Designing a minibinder against a Lactobacillales CRM domain

The binder covers a surface made of loops and one helix on a CRM domain-containing protein from Lactobacillales. The loops offer exposed backbone and hydrophobic side chains, while the neighboring helix carries acidic residues, a phenylalanine and two asparagines. A 92-residue helical minibinder meets this surface mainly through its second and third helices. The structures and binding effects described here, however plausible, are computed rather than measured.

Target sequence: MCNMKLRGKQKRYLRSEAHHLKPIFQIGKDGLSEVWLDEVLKALDKRELLKVNILQNSLVEIEDVKEFIENNSDAQVIQTIGNVLVLFKKSDKAENQKISVKVAEL

Starting binder sequence: MSRAEARELEREMARYAGYLGREPDRRGASIFTLLAIRYFQLRFGPSEETPAYRRAFRAFRRLLRAFRRARRDPRARREFVRALAEFLRALQ

Predicted starting complex, target first:
Amino acid sequence: MCNMKLRGKQKRYLRSEAHHLKPIFQIGKDGLSEVWLDEVLKALDKRELLKVNILQNSLVEIEDVKEFIENNSDAQVIQTIGNVLVLFKKSDKAENQKISVKVAEL
Amino acid sequence: MSRAEARELEREMARYAGYLGREPDRRGASIFTLLAIRYFQLRFGPSEETPAYRRAFRAFRRLLRAFRRARRDPRARREFVRALAEFLRALQ
Repeated sequence: MCNMKLRGKQKRYLRSEAHHLKPIFQIGKDGLSEVWLDEVLKALDKRELLKVNILQNSLVEIEDVKEFIENNSDAQVIQTIGNVLVLFKKSDKAENQKISVKVAEL
Repeated sequence: MSRAEARELEREMARYAGYLGREPDRRGASIFTLLAIRYFQLRFGPSEETPAYRRAFRAFRRLLRAFRRARRDPRARREFVRALAEFLRALQ
């Protein structure tokens, strides 16, 4: 997997852009699966930046989720706040590369 | 869960536990985590909130925390083995 290393400026930009986003994925009693990750990656390919929330009834904790995502994809966890992870992934489709174009300029 | 299924789970998880400290394996760690989730979910229904469920839930979380520590530090392996045994017992 090709994994671009983010610089401090780039991370700050991504965190700023993520601040107003609401989580669009949850992890609850169903826990982690490859199917779940595939759905997250499809959404990242369109949005490049999104939040995942870990519900109180989840078997897995934030460190488990971070490791699972990073071990099995090109997505990067750029921030964790409480039970929320902020994920970034450059889209493979030029028409969706809005956030990643800005990241590359920093 | 049957006794045979529990013993097979123990062997599978012990195999991945023996992997610790010999060679880094990002996929192996993910497989262990997914196996543990699967076996928990086979034991308990999606709406179950019994004392047995709550004990197993806590044991599961302790197991994954211990697994993360043992992958980084061989001195934590004893804690991980104990946590695995406790988790498997809680699934009975």

A script chooses the changes, and each mutant is compared with the parent sequence, meaning the best design so far. Changed residues always belong to the binder, and the partners they touch belong to the target.

The first mutant is Arg26Lys + Phe40Val + Gln41Gly + Leu64His. On helix 2, Arg26 rests on the target's Asn71, Phe40 lies against Leu59, and Gln41 hydrogen-bonds to the backbone of Lys29 and Asp30. On helix 3, Leu64 touches Asp64. This binder should bind far less avidly than the parent sequence. No reliable binding mode emerges. Valine offers less hydrophobic surface and glycine has no side chain to bond with, but neither can be singled out.

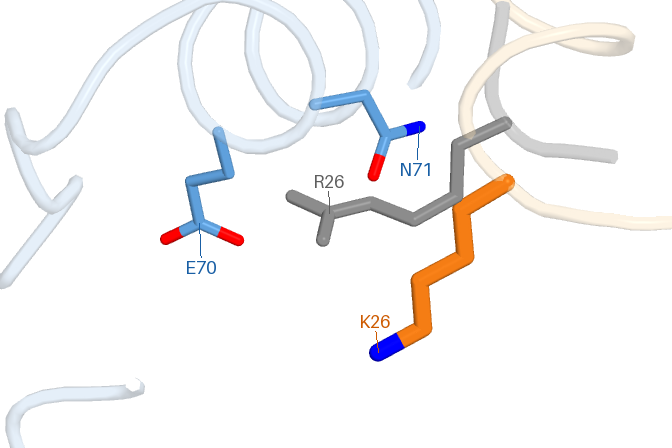
Arg26Lys near the target's Glu70 and Asn71, with the old side chain gray, the new one orange and target residues blue. The close-ups each come from a single predicted structure, whose polar contacts are dashed; some don't hold up in repeat predictions, and the text doesn't count them.

Next comes Leu34Val + Ile37Asn + Ser47Lys + Arg72Glu. Leu34 sits against the target's Leu32 and Phe68, and Ile37 against Leu32 and Val60. Ser47, in a loop, grazes Lys29, and Arg72 forms a salt bridge with Glu67. Owing to these changes, the modelled complex weakens greatly. Val34 keeps only Phe68, Lys47 still grazes Lys29, and Glu72 has no steady partner. Asn37 touches Gly31 and bonds to the backbone of Asp30 and Leu32, which apparently cannot offset the lost packing and charge pairing.

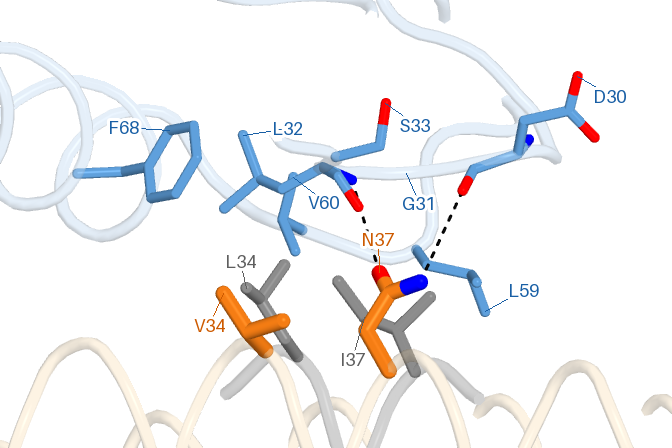
Ile37Asn and Leu34Val with the target's Asp30, Gly31, Leu32, Val60 and Phe68.

In Arg26Tyr + Phe40Leu + Arg65His + Arg68Lys, the first two positions start out touching Asn71 and Leu59. On helix 3, Arg65 pairs with the target's Glu61, while Arg68 pairs with Asp64 and leans on Glu63. The prediction is a binder likely much looser than the parent sequence. Its placement is too uncertain to read contacts from. Histidine is mostly uncharged at neutral pH, so a lost salt bridge may contribute.

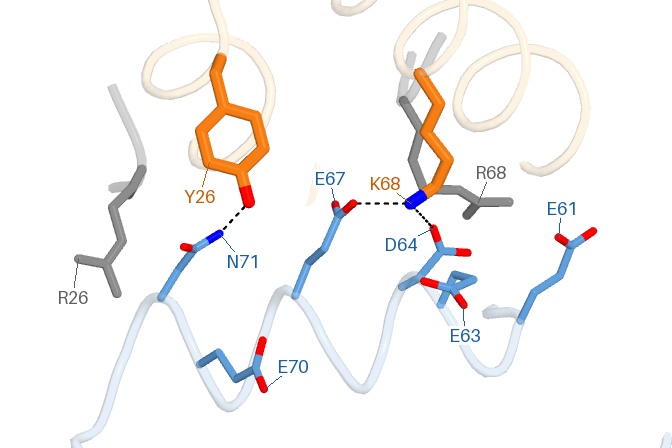
Arg68Lys and Arg26Tyr beside the target's Glu63, Asp64, Glu67 and Asn71.

Arg26Pro alone alters the residue that meets the target's Asn71 at the start of helix 2. The predicted grip neither tightens nor loosens appreciably, and the parent sequence stays. Pro26 still touches Asn71. Proline is often tolerated in a helix's first turn, and this contact seems not to need a positive charge.

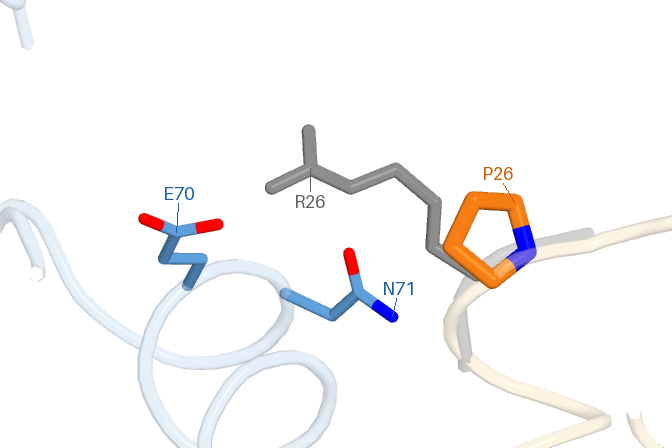
Arg26Pro next to the target's Glu70 and Asn71.

Leu34Trp enlarges the side chain that spans the target's Leu32 and Phe68. In our computational screen, it is predicted to weaken binding severely. Trp34 keeps Leu32 but loses Phe68, and the binder's Ile37 also comes away from Leu32. Leucine probably fits this spot closely, since the larger tryptophan and the earlier, smaller valine each hold only one of its partners.

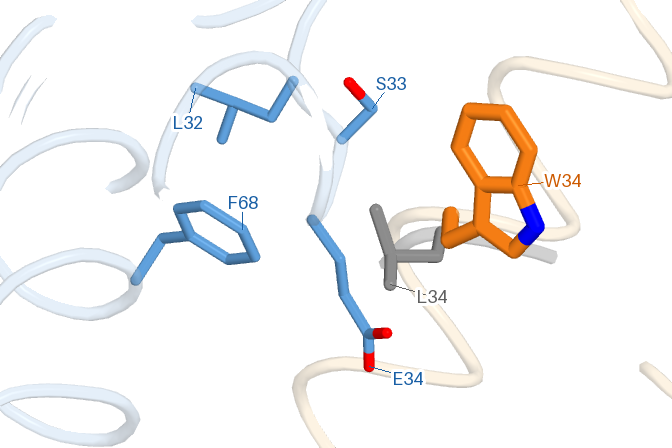
Leu34Trp with the target's Leu32, Ser33, Glu34 and Phe68.

Consider Gln41Glu + Glu49Leu + Arg65Asp + Arg68Gln. Gln41 bonds to the target's loop backbone, Glu49 pairs with Lys29, and the arginines pair with Glu61 and Asp64. In the model, this combination worsens binding drastically and leaves no trustworthy complex. A likely factor is that it removes favorable charge pairs while adding negative charge opposite an acidic surface.

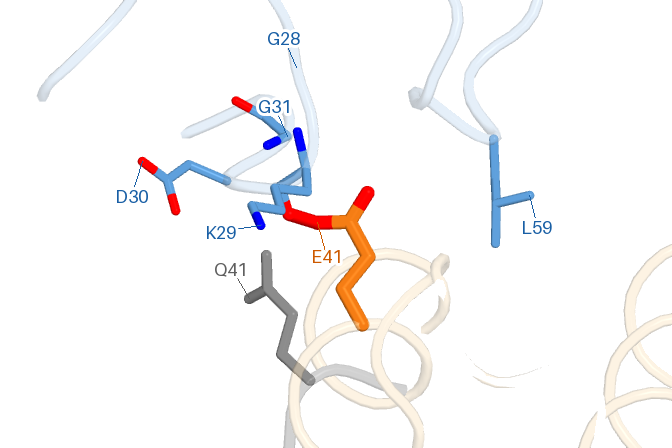
Gln41Glu beside the target's Lys29, Asp30, Gly31 and Leu59.

Phe40Trp + Glu48Arg + Phe57Tyr + Phe60Thr alters the phenylalanines that surround the target's Leu59. Phe57 also touches Asn57 and Ser58, while the loop residue Glu48 brushes Lys29. This mutant should bind much less avidly than the parent sequence. The model cannot place it with confidence. Reshaping the whole hydrophobic wall around Leu59 may be too disruptive, though the individual effects are unknown.

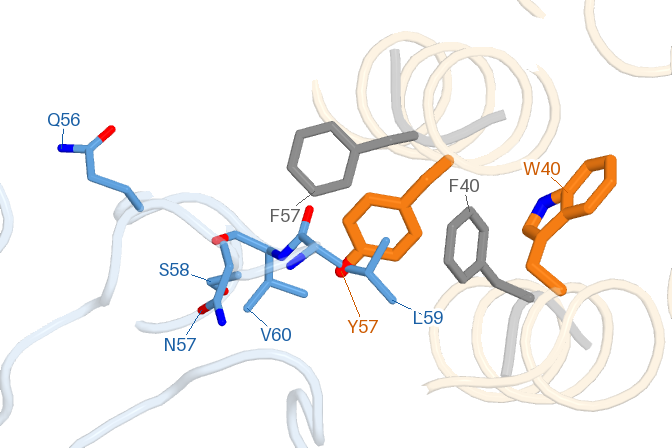
Phe57Tyr and Phe40Trp, laid onto the earlier design's pose, near the target's Asn57, Ser58 and Leu59.

With Ile37Phe + Gln41Asp + Glu48Asn + Arg68Glu, the affected contacts are Ile37 with Leu32 and Val60, Gln41 with the loop backbone, Glu48 faintly with Lys29, and Arg68 with Glu63 and Asp64. As a result of the changes, the computed complex weakens sharply. No dependable arrangement appears. Glu68 would face like charges and Phe37 might crowd its neighbors, and either could contribute.

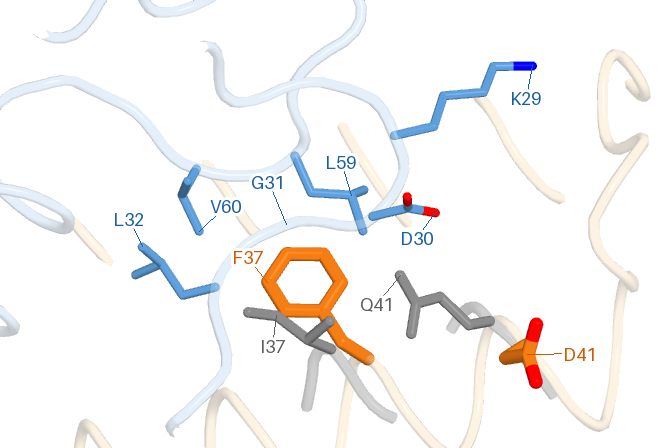
Ile37Phe and Gln41Asp, laid onto the earlier design's pose, with the target's Lys29, Asp30, Leu32 and Val60.

The mutant Ile37Ser + Pro46Ser + Phe57Arg + Arg68Lys replaces Ile37 on Leu32 and Val60, Pro46 with its backbone hydrogen bond to Lys29, Phe57 along Asn57 to Leu59, and Arg68 on Glu63 and Asp64. Predicted binding comes out far looser than the parent's. Ser37, Ser46 and Lys68 make only glancing contacts, while Arg57 keeps Leu59. The binder's Arg61 and Arg72 lose their salt bridges and its Ser30 leaves Phe68, suggesting a general loosening.

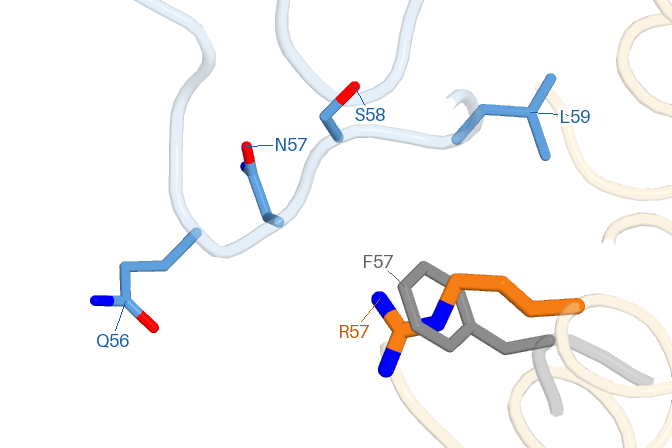
Phe57Arg beside the target's Gln56, Asn57, Ser58 and Leu59.

Now take Arg26Pro + Gly28Ala + Ile37Gln + Pro46Asp. Arg26 touches Asn71, Gly28 has no steady target contact, Ile37 lies on Leu32 and Val60, and Pro46 bonds to Lys29 through its backbone. The modelled grip on the target tightens, and this mutant becomes the parent sequence, with all four changes carried forward. Pro26 keeps Asn71, Ala28 stays clear of the target, and Asp46 only skims Lys29. Gln37 lies against Gly31 and Leu32 and hydrogen-bonds to the Leu32 backbone. Glutamine may be long enough to combine packing on Leu32 with bonding, which asparagine did not, and alanine may steady helix 2. Arg26Pro was neutral alone, but no single change can be credited.

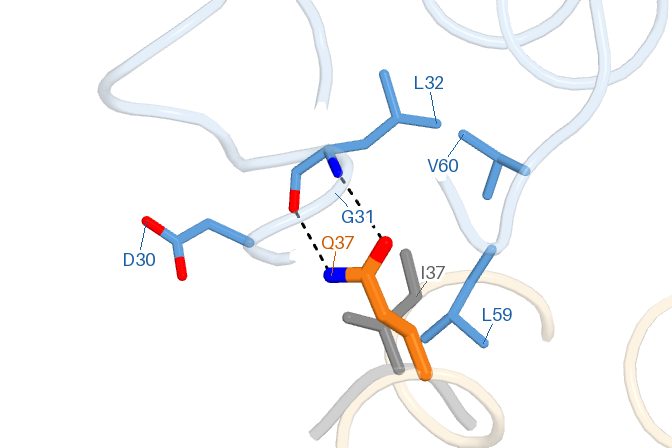
Ile37Gln with the target's Asp30, Gly31, Leu32, Leu59 and Val60.

From this parent comes Pro26Leu + Ser30Tyr + Gln37Ile + Leu64Lys. Pro26 touches Asn71, Ser30 sits against Phe68 and hydrogen-bonds to Asn72, Gln37 holds Gly31 and Leu32, and Leu64 meets Asp64. The screen predicts much weaker binding, with no convincing docked structure. Isoleucine served at position 37 in the starting binder, so suspicion falls more on the others, such as a bulky tyrosine in a serine's space.

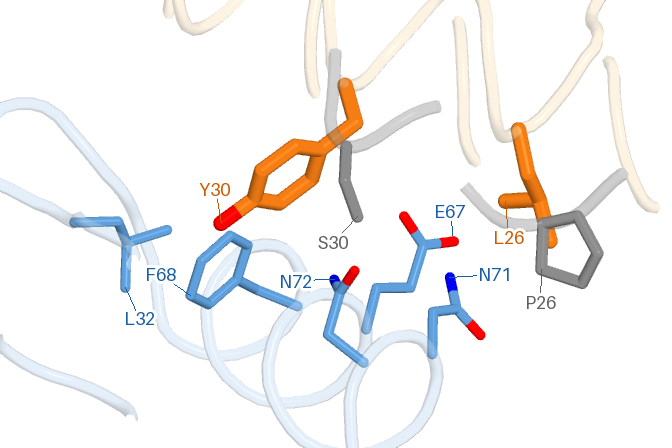
Ser30Tyr and Pro26Leu, laid onto the earlier design's pose, near the target's Phe68, Asn71 and Asn72.

Consider next Arg27His + Gln41Glu + Asp46Gln + Leu64His. Arg27 lightly touches Asn71 and Asn72, Gln41 bonds to the Asp30 backbone, Asp46 skims Lys29, and Leu64 rests on Asp64. This set greatly worsens computed binding, and the binder's position is unresolved. Unlike glutamine, charged glutamate cannot donate a hydrogen bond, which is one possible cause.

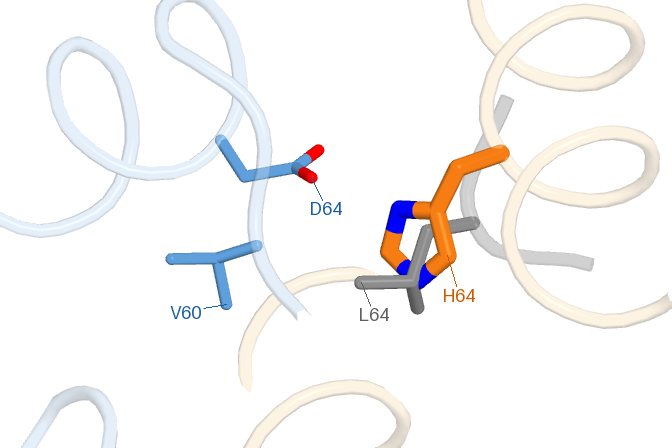
Leu64His beside the target's Val60 and Asp64.

Pro26Leu + Leu34Thr + Gln37Ala + Leu91Val changes the residues that touch Asn71, Leu32 with Phe68, and Gly31 with Leu32, respectively, along with Leu91 on helix 4, which has no steady target contact. The binder should bind far less avidly than its parent. No credible complex is found. Shortening positions 34 and 37 together plausibly leaves the target's Leu32 poorly covered.

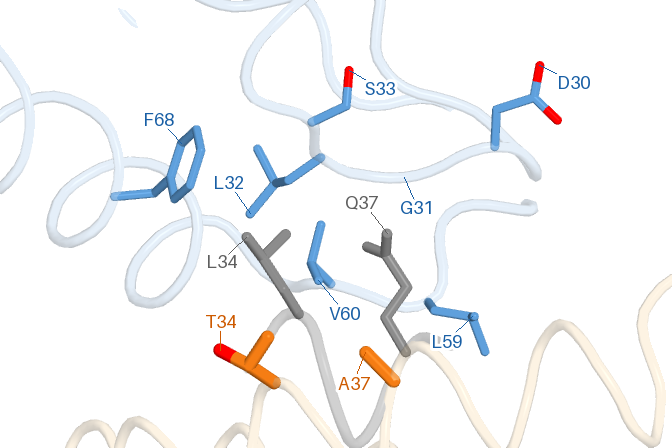
Gln37Ala and Leu34Thr, laid onto the earlier design's pose, with the target's Gly31, Leu32 and Phe68.

In Gln37Asp + Phe57Tyr + Phe60Met + Arg65Gln, Gln37 starts out bonded to the Leu32 backbone, both phenylalanines touch Leu59, Phe60 also reaches Val60, and Arg65 pairs with Glu61. Owing to these changes, the complex is expected to weaken greatly. Its geometry is uncertain, so we can only infer that disturbing hydrogen bonding, packing and charge together is costly.

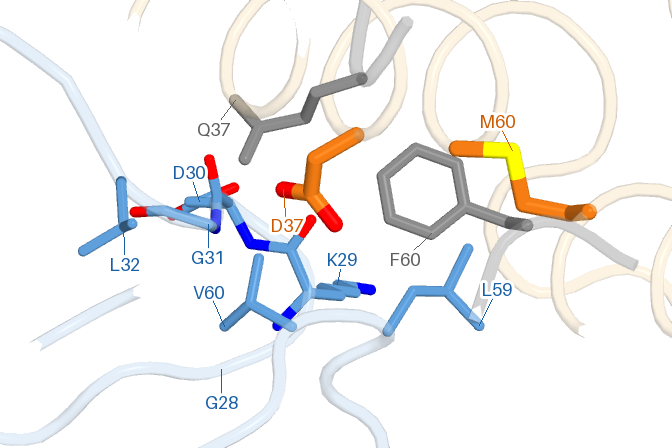
Gln37Asp and Phe60Met near the target's Gly31, Leu32, Leu59 and Val60.

Ser30His alone replaces the small residue that touches the target's Phe68 and bonds to Asn72. The computed outcome is a binder likely far looser than the parent sequence. His30 keeps both interactions, and the binder's Arg68 gains a salt bridge with Glu61, but Pro26 leaves Asn71 and Arg68 leaves Glu67. The ring may push the helices apart, which would also fit the earlier tyrosine mutant.

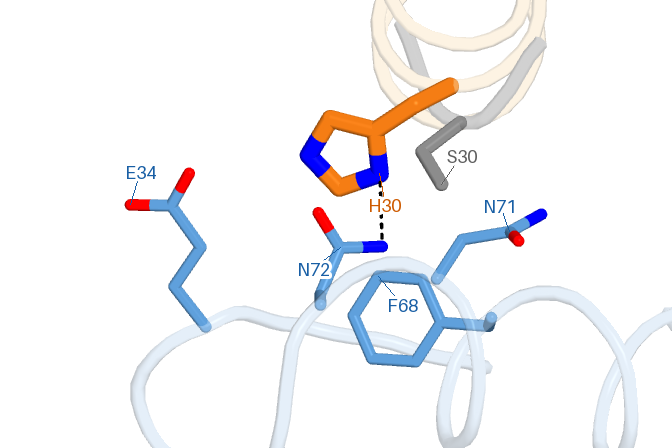
Ser30His with the target's Glu34, Phe68, Asn71 and Asn72.

Phe57Leu trims the helix 3 side chain lying along the target's Asn57, Ser58 and Leu59. The predicted grip tightens, and the change is carried into a new parent sequence. Leu57 touches only Leu59, and the binder's Gln41 now reaches Leu59 too, although Arg61 loses its salt bridge with Glu61. A compact hydrophobic residue may let Leu59 settle between the binder's helices better than phenylalanine, tyrosine or arginine does.

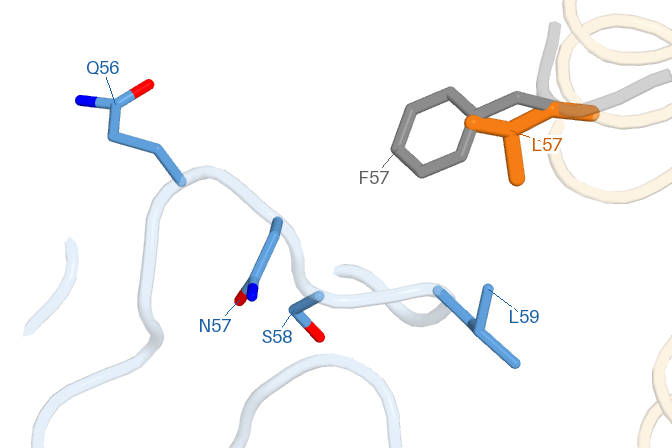
Phe57Leu beside the target's Gln56, Asn57, Ser58 and Leu59.

Leu64Lys puts a positive charge where the binder's leucine rests on the target's Asp64. Our screen predicts that it weakens binding severely. Lys64 does form a salt bridge with Asp64, but Phe60 loses Val60, Pro26 loses Asn71 and Arg27 loses Asn72. Leucine probably helps seat the binder in a way that polar residues cannot, consistent with the histidine mutants. A new salt bridge need not pay for lost packing.

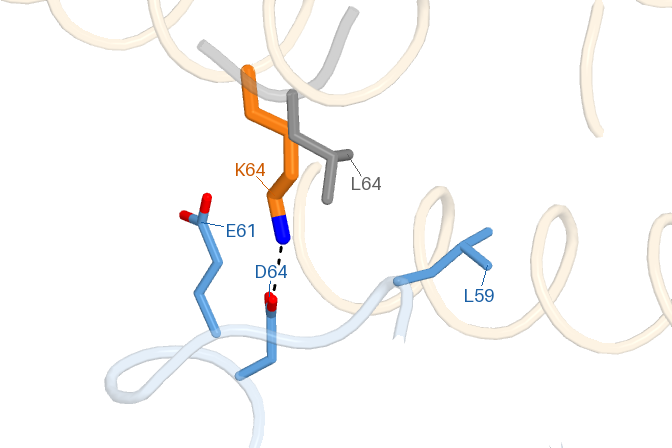
Leu64Lys, with the old binder laid onto the new pose, near the target's Leu59, Glu61 and Asp64.

Consider Gln41Asn, which shortens the side chain that bonds to the target's Asp30 backbone and touches Leu59. It worsens modelled binding. Asn41 hardly reaches either partner, and the binder's Arg27 slips off Asn72. Because the amide group is unchanged, reach appears to matter here as well as chemistry.

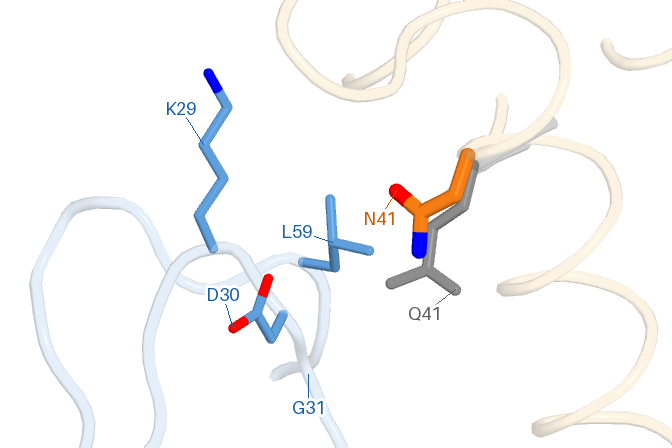
Gln41Asn with the target's Lys29, Asp30, Gly31 and Leu59.

Arg71Ser replaces a helix 3 arginine that forms a salt bridge with the target's Glu67. This binder should bind less avidly than the parent sequence. Ser71 has no lasting partner. The binder's Arg61 gains a hydrogen bond to the Gln56 backbone, but Arg27 and Phe60 lose Asn72 and Val60. The long, charged side chain probably anchors this edge of the interface.

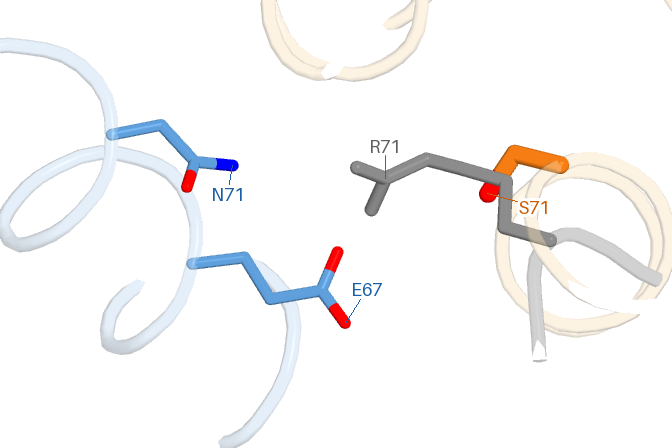
Arg71Ser near the target's Glu67 and Asn71.

The best design overall is Arg26Pro + Gly28Ala + Ile37Gln + Pro46Asp + Phe57Leu. It is predicted to bind better than the starting binder, and its interface is modelled with confidence.

Final binder sequence: MSRAEARELEREMARYAGYLGREPDPRAASIFTLLAQRYFQLRFGDSEETPAYRRALRAFRRLLRAFRRARRDPRARREFVRALAEFLRALQ

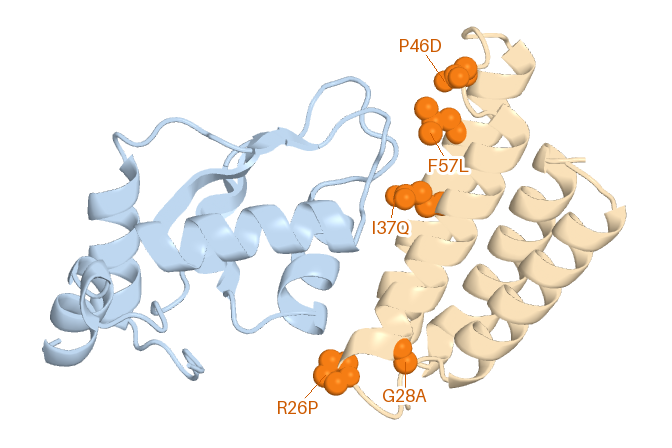
The whole final complex, with the target pale blue, the binder pale orange and side chains that differ from the start shown as orange spheres.

For this target, the predictions favor closely fitted hydrophobic side chains: the binder's Leu34 across the target's Leu32 and Phe68, its Phe40, Leu57 and Phe60 around Leu59, and its Leu64 against Asp64. They favor glutamines at binder positions 37 and 41, long enough to reach the target's loop backbone, and a small serine at 30 beside Phe68 and Asn72. Position 26 accepts arginine or proline. Along helix 3, arginines at 61, 65, 68 and 71 face the target's acidic stretch from Glu61 to Glu67, although only Arg71 is tested alone.

The predictions disfavor extra bulk at binder positions 30 and 34, a shorter side chain at 41, lysine at 64 and loss of the arginine at 71. On the less direct evidence of combined changes, they also argue against placing acidic residues opposite the target's acidic stretch.